Engineer: The binder covers a surface of exposed hydrophobic side chains edged with acidic ones, on a carrier domain-containing protein from Comamonadaceae.

The target sequence is MNELTLTTPTARDALAKLIFETLAKRMRRPVEELNLQTSFESLQMDSLDLAEMLFLLEEELKTTIPLDQGVKLQSIGDVLELVTNTLQEASLKTVTSPQQ

The starting minibinder, of 77 residues, is PRRRRRRRRRRFTRIFNRAIRYLRRNNEGTEEEIIERIAPKIAAIIAAFPSDDDDDDFVELVDKLAARKAKRLKRRQ

Predicted complex (target, then binder):
């Protein structure tokens, strides 16, 4: 993990790769089958699988990933957006971003 | 259904306890502070998942684990 401390486009690509590799290992699927549109239900995941993945991502990234009420996580892309937004807010140290 | 529910409860317990151990080792707070932080996060993750299957079971397990950990902290007084 060389450059995941910033929420740049390159960091977004690295986060996506991390998420794909984590899911492929946990679900015993080829990483090549995964993309941002892949739904967790198509992988036969349950809510525990999602929770475990998020905790593993927090461990790997050494950060807390807050989850607001009403957020829905249906696909890998949804988790990537959640993690990206978390890291962007952390990098904006002095100002709360008006970005949503 | 009953066997599947019991297996999921055991998985949940292991995931929850692993998260607590990891955060304690990394000085993320006391066990009580960590439990209060991650219990509502787990509930939010369950609510964020597209299926409603067994959500009531998981909420109950979160409450049980939080109560059990609070009881252990009480022993240290």
């Amino acid at each position: 993990m060389n450059e995941l401390t910033l929420t740049t486009p390159t960091a977004r690509d690295a986060l996506a790769k991390l998420i794909f590799e984590t899911l492929a290992k946990r679900m015993r699927r080829p990483v090549e089958e995964l993309n941002l549109q892949t739904s967790f239900e198509s992988l036969q995941m349950d809510s525990l699988d999602l929770a475990e993945m998020l905790f593993l991502l927090e461990e790997e990234l050494k950060t807390t990933i807050p989850l607001d009420q009403g957020v829905k996580l249906q696909s890998i892309g949804d988790v990537l957006e959640l993690v990206t937004n978390t890291l962007q807010e952390a990098s904006l140290k002095t100002v709360t971003s008006p970005q949503q | 259904p009953r066997r599947r529910r019991r297996r999921r409860r055991r998985r949940f317990t292991r995931i929850f306890n692993r998260a607590i151990r990891y955060l304690r080792r990394n000085n993320e707070g006391t066990e009580e502070e960590i439990i209060e932080r991650i219990a509502p996060k787990i509930a939010a993750i369950i609510a964020a998942f597209p299926s409603d299957d067994d959500d009531d079971d998981f909420v109950e397990l979160v409450d049980k684990l939080a109560a059990r950990k609070a009881k252990r902290l009480k022993r240290r007084q």

How do they meet?

Analyst: The binder's first helix lies across target Leu48 and Phe55, with arginines reaching nearby acids. Its second helix and the following loop cover target Phe40, Leu50, Leu67 and Leu73. All structures and outcomes here are computed predictions, unchecked by experiment.

Engineer: Each round mutates the incumbent, the best binder so far. The first is Phe49→Leu, at a loop residue resting against target Phe40, Met45, Asp46, Ser47 and Leu50. Is it predicted to bind more strongly?

Analyst: No, predicted binding is far weaker, so the starting design stays. The variant has no reliable placement on the target. Leucine is hydrophobic too, but probably cannot fill the space that the broad aromatic ring covers.

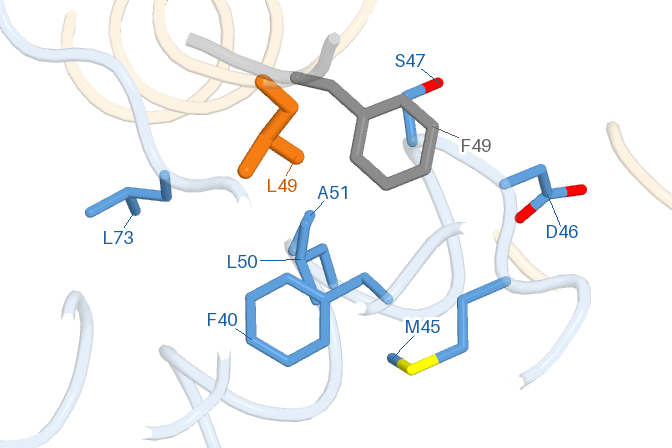
Binder Phe49→Leu, with the old side chain gray, the new one orange and target residues, including Phe40, Met45 and Leu50, blue. These views use one predicted model apiece and draw its polar contacts as dashes; the text counts only contacts that most of the models share.

Engineer: In Arg8→Trp/Ile42→Arg, the old arginine forms a salt bridge with target Asp46, and the isoleucine touches target Phe55. Which way does predicted binding move?

Analyst: Steeply downward, and the pair is discarded. No dependable complex emerges. Putting a charge against the target's aromatic patch is a plausible cost, though the bulky tryptophan may contribute.

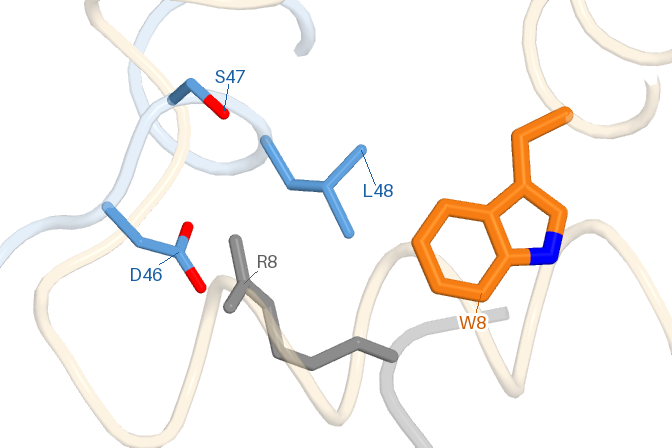
Binder Arg8→Trp, overlaid on the earlier pose, beside target Asp46, Ser47 and Leu48.

Engineer: Arg18→Asn/Ser51→Asn replaces an arginine paired with target Glu59 and a loop serine that grazes target Glu41. How does predicted affinity change?

Analyst: It falls sharply, so the incumbent stands. The binding arrangement becomes uncertain. Short, neutral asparagine cannot reproduce the salt bridge, which may explain the loss, but the two mutations are not separated.

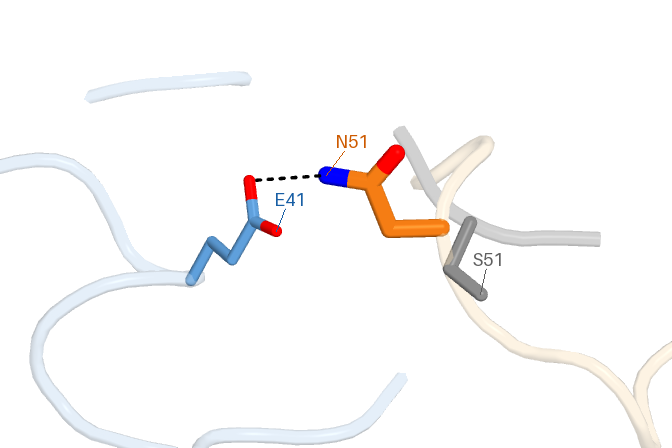
Binder Ser51→Asn beside target Glu41.

Engineer: Binder Tyr22 lies against target Glu59, and binder Pro50 against target Glu41 and Gln74. What is the net effect of Tyr22→His/Pro50→Tyr?

Analyst: A large net loss in modelled binding, and neither is kept. There is no trustworthy structure to read contacts from. Removing proline might loosen the loop carrying binder Phe49, while histidine offers less packing surface than tyrosine.

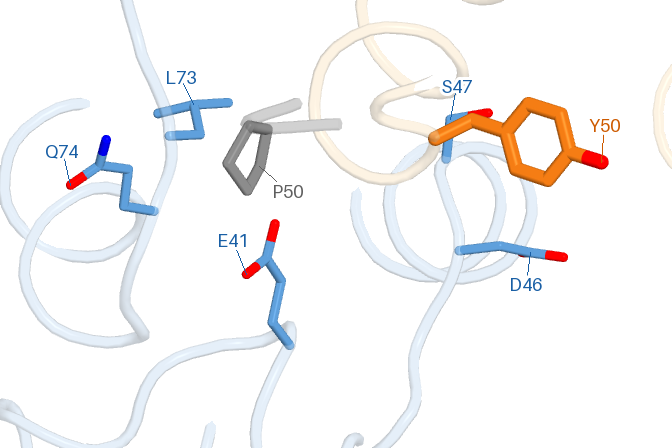
Binder Pro50→Tyr, overlaid on the earlier pose, with target Glu41, Leu73 and Gln74.

Engineer: Binder Phe16, in the first helix, has no consistent contact with the target. Is complex formation favoured or disfavoured by Phe16→Ala?

Analyst: Favoured in the prediction, and this becomes the incumbent. Alanine makes no consistent contact either, but target Glu41 gains packing from binder Phe49 and a backbone hydrogen bond with binder Ser51. Removing the ring may let the binder settle differently, an indirect effect.

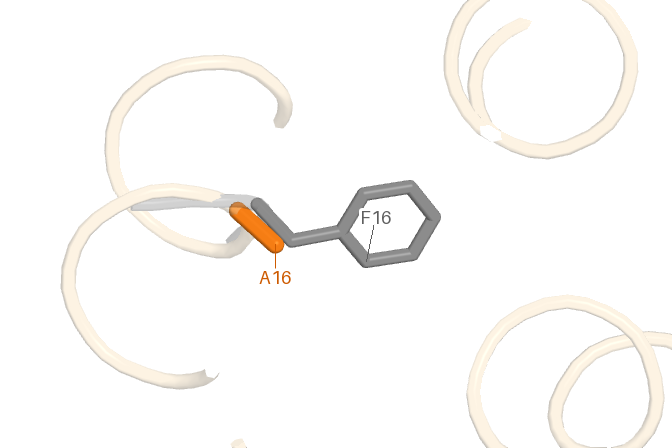
Binder Phe16→Ala, with no target residue near enough to draw.

Engineer: Binder Ile46 touches target Ser47, and binder Phe58, in the third helix, covers target Asp46, Ser47 and Leu48. Is Ile46→Val/Phe58→Ala likely to harm binding?

Analyst: Yes, the predicted harm is large, and both are dropped. Valine still touches target Ser47, but alanine loses the ring's contacts. Backbone hydrogen bonds to target Lys72 and Glu41 disappear, and binder Arg14 approaches the similarly charged target Arg26. Some new packing forms elsewhere, apparently too little to offset trimming both side chains.

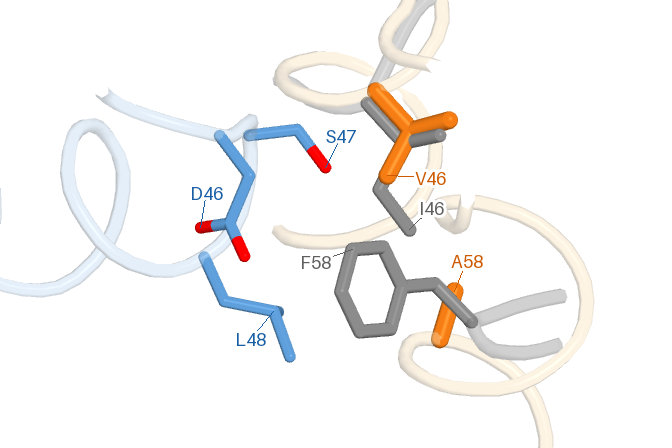
Binder Ile46→Val/Phe58→Ala with target Asp46, Ser47 and Leu48.

Engineer: Ala44→His/Phe49→Leu changes a second-helix alanine against target Leu67 and the ring lying among target Phe40, Met45, Leu50 and their neighbours. Is stronger binding predicted?

Analyst: No, it is expected to be much weaker, so the incumbent holds. The binder finds no convincing position. The leucine mutation was damaging alone and could account for this, which leaves histidine's effect unknown.

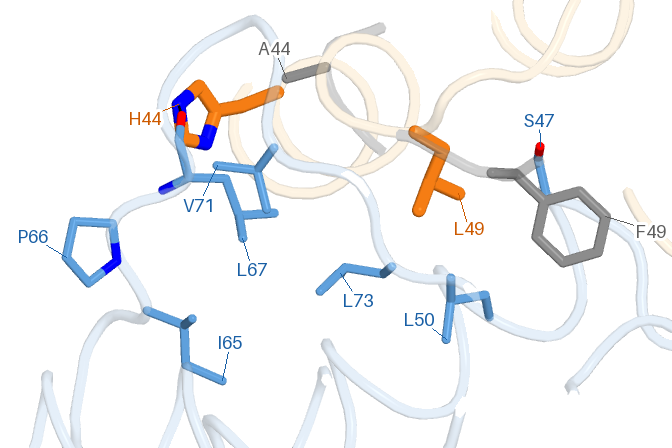
Binder Ala44→His/Phe49→Leu with target residues including Leu50, Leu67 and Leu73.

Engineer: Binder Arg18 now touches target Leu56 besides pairing with target Glu59, while binder Phe58 covers target Asp46 through Leu48. In which direction does Arg18→Asn/Phe58→Trp move binding?

Analyst: Far downward in the prediction, and it is set aside. Asparagine has no lasting target contact, and binder Ile15 leaves target Phe55. Tryptophan keeps target Leu48 and hydrogen-bonds to target Ser47. Both variants carrying Arg18→Asn fare poorly, suggesting that the salt bridge matters, though neither isolates it.

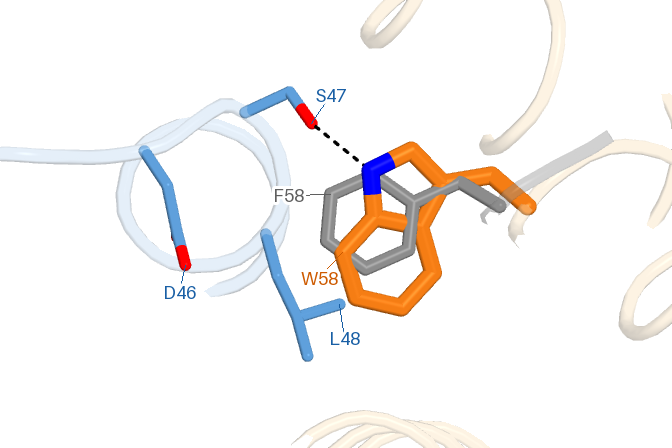
Binder Phe58→Trp with target Asp46, Ser47 and Leu48.

Engineer: In the incumbent, binder Arg8 only brushes target Leu48, and binder Ala19 sits against target Phe55. What happens to predicted affinity with Arg8→Asn/Ala19→Thr?

Analyst: It rises, and both mutations carry forward. Asparagine lightly touches target Asp46 and Leu48, threonine stays on target Phe55, and binder Ser51 loses its backbone hydrogen bond. Threonine may fit the ring more snugly, and this arginine seems dispensable, but either mutation could supply the gain.

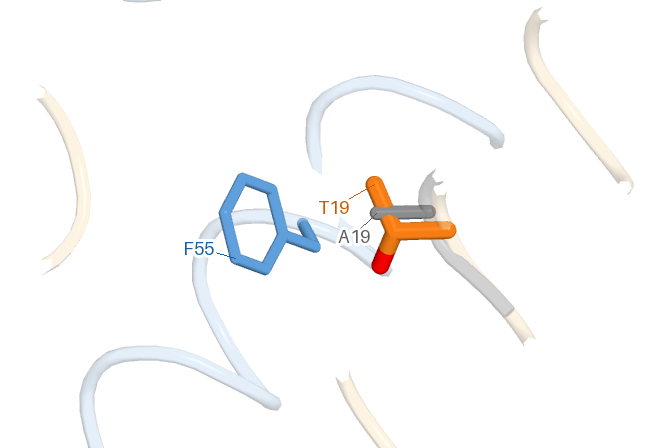
Binder Ala19→Thr beside target Phe55.

Engineer: Binder Ala44 meets target Leu67, and the backbone of binder Ala47 hydrogen-bonds to target Lys72. What is the net effect of Ala44→Met/Ala47→Arg?

Analyst: A heavy loss in computed binding, so neither stays. Both local contacts survive, yet binder Phe12 parts from target Leu48 and binder Phe58 from target Asp46. Methionine may be too large here and shift the binder, though the pair cannot establish that.

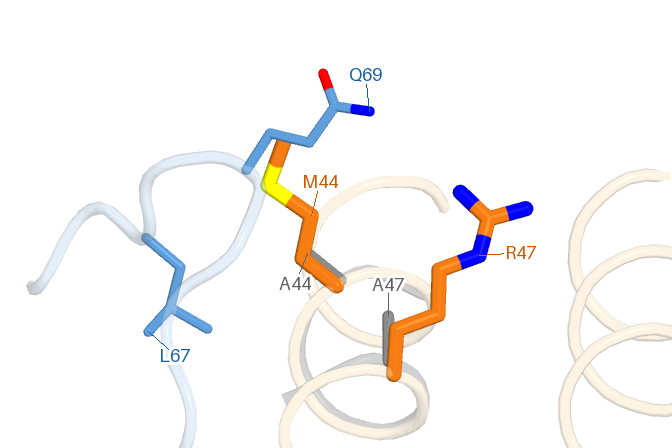
Binder Ala44→Met/Ala47→Arg with target Leu67 and Gln69.

Engineer: Binder Ala70, in the third helix, makes no regular target contact. Does Ala70→Leu favour or disfavour the complex?

Analyst: It is predicted to disfavour it strongly, and the incumbent remains. Leucine also stays off the target. Binder Phe12 and Ala44 lose their packing, while binder Asn8 and Arg18 gain some. The added bulk perhaps changes how the helices sit together; no direct contact explains it.

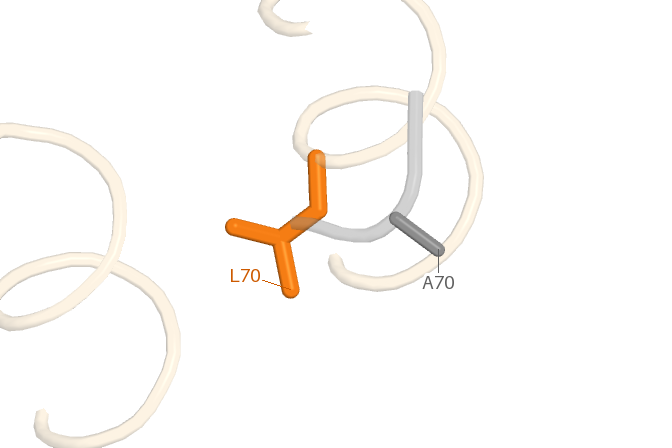
Binder Ala70→Leu, with the old binder overlaid on the new pose and no target residue near enough to draw.

Engineer: Phe49→Leu/Phe58→Ala replaces one ring on target Phe40, Asp46, Ser47 and Leu50, and another on target Asp46 and Leu48. Is that likely to be harmful?

Analyst: Yes, predicted binding suffers greatly, and the variant is rejected. Its position on the target is unresolved, as with every variant carrying Phe49→Leu, so the alanine's share cannot be judged.

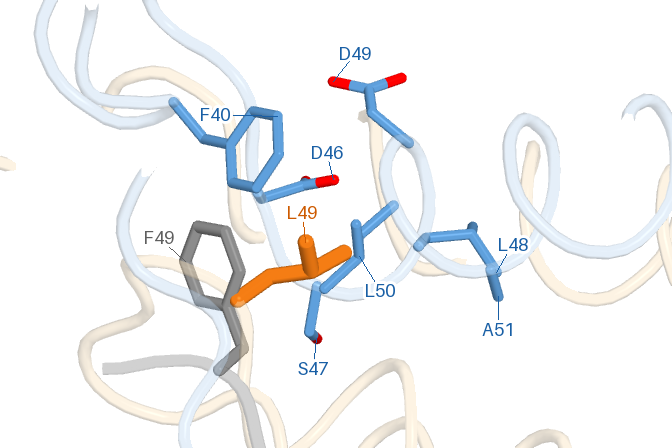
Binder Phe49→Leu, overlaid on the earlier pose, with target residues including Phe40, Asp46 and Leu50.

Engineer: Binder Arg2 has no stable target contact, and binder Ser51 just reaches target Glu41. Is Arg2→Pro/Ser51→Arg predicted to bind more strongly?

Analyst: Yes, modelled binding is stronger, making this the incumbent. Proline stays off the target, while the new arginine hydrogen-bonds to the backbone of target Met45. Binder Phe49 and Pro50 give up target Ser47 and Gln74, respectively. Arginine's reach and charge plausibly suit this acidic edge, although proline, often tolerated at a helix's start, may also help.

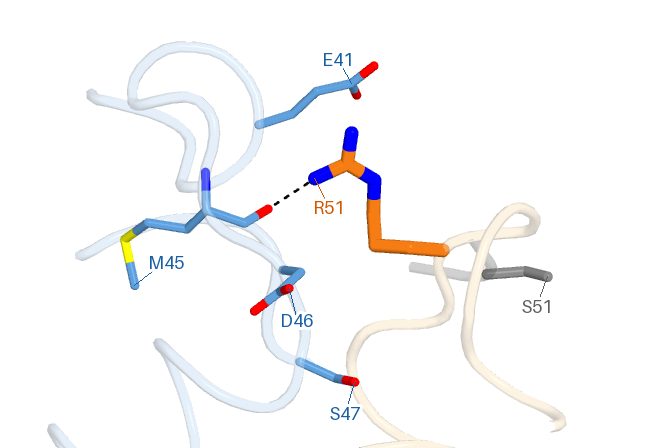
Binder Ser51→Arg with target Glu41, Met45, Asp46 and Ser47.

Engineer: Leu23→Arg/Ala47→Arg changes a first-helix leucine lacking a regular target partner and the alanine whose backbone bonds to target Lys72. Which way does binding go?

Analyst: Predicted binding shows no clear movement, so the incumbent stays. Binder Arg23 forms a salt bridge with target Glu58, and binder Arg47 keeps the backbone bond. The loop regains packing on target Ser47 and Gln74 but loses its bond to target Met45. These changes may cancel.

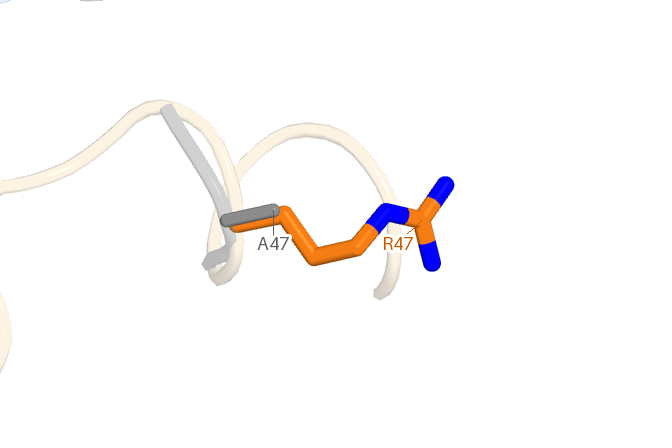
Binder Ala47→Arg, with no target residue near enough to draw.

Engineer: Binder Phe12 rests on target Leu48, and binder Ile46 on target Ser47. How does predicted affinity respond to Phe12→Ile/Ile46→Val?

Analyst: It falls a long way, and neither is adopted. Both residues keep their partners, while target Phe55 trades binder Thr19 for binder Ile15. The contacts hardly explain so large a loss. Smaller side chains may pack less fully, and both variants containing Ile46→Val do poorly, though it never appears alone.

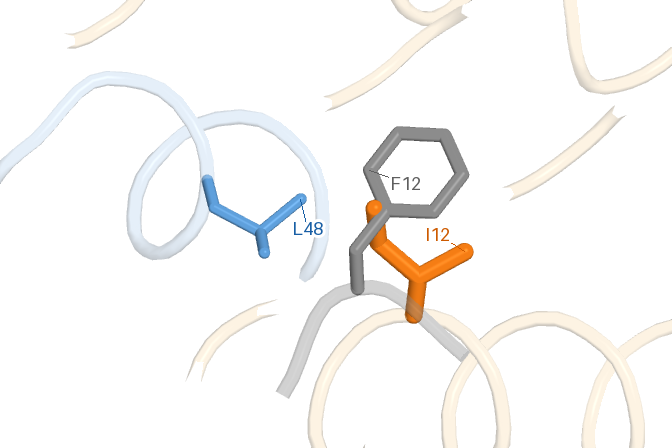
Binder Phe12→Ile beside target Leu48.

Engineer: Neither binder Leu23 nor binder Glu33, in the second helix, steadily touches the target. What is the net effect of Leu23→Arg/Glu33→Ser?

Analyst: Essentially none on predicted binding, and the incumbent is retained. Serine stays off the target, and the salt bridge to target Glu58 appears again without a gain. Perhaps pairing these charges only repays the cost of displacing their water.

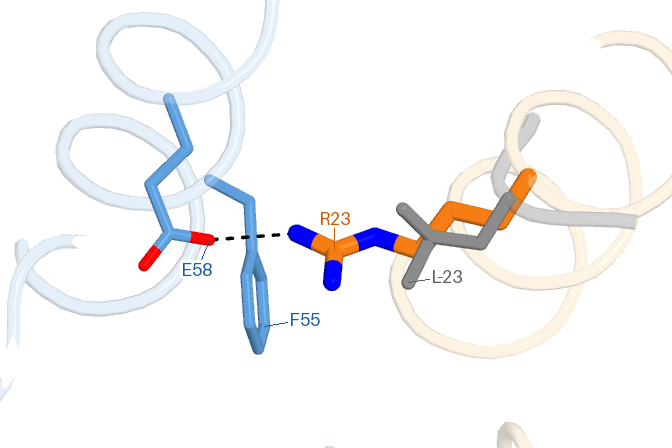
Binder Leu23→Arg with target Phe55 and Glu58.

Engineer: Which design comes out best overall?

Analyst: The one carrying Arg2→Pro/Arg8→Asn/Phe16→Ala/Ala19→Thr/Ser51→Arg, predicted to bind far better than the start, with a confidently modelled interface.

Its sequence is PPRRRRRNRRRFTRIANRTIRYLRRNNEGTEEEIIERIAPKIAAIIAAFPRDDDDDDFVELVDKLAARKAKRLKRRQ

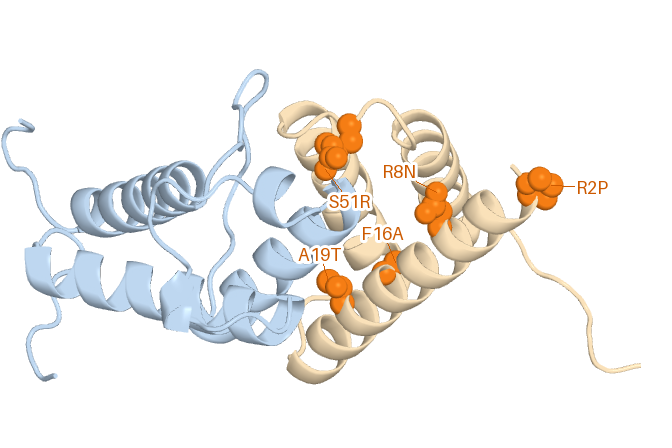
The final complex, with the target pale blue, the binder pale orange and side chains that differ from the start as orange spheres.

Engineer: What does this target want from a binder?

Analyst: The predictions most clearly favour phenylalanine over leucine at binder position 49, against target Phe40, Met45 and Leu50. Paired mutations suggest keeping substantial hydrophobic side chains nearby: binder Phe12 and Phe58 on target Leu48, binder Ile46 on target Ser47, and binder Ile42 on target Phe55. Binder Thr19 also suits that ring, and small binder Ala44 suits target Leu67.

At the edges, the favoured design has binder Arg18 pairing with target Glu59 and binder Arg51 reaching the backbone of target Met45, and it retains binder Tyr22 and Pro50. It also keeps contacts that no round tests: salt bridges from binder Arg11 and Lys41, hydrophobic packing by binder Ile45, and a backbone bond between binder Ala48 and target Leu73.

The predictions argue against shrinking the hydrophobic contacts and, more tentatively, against charge at binder position 42 or bulk at 44. An extra salt bridge need not help. Away from the interface, they favour alanine over the larger residues tried at binder positions 16 and 70.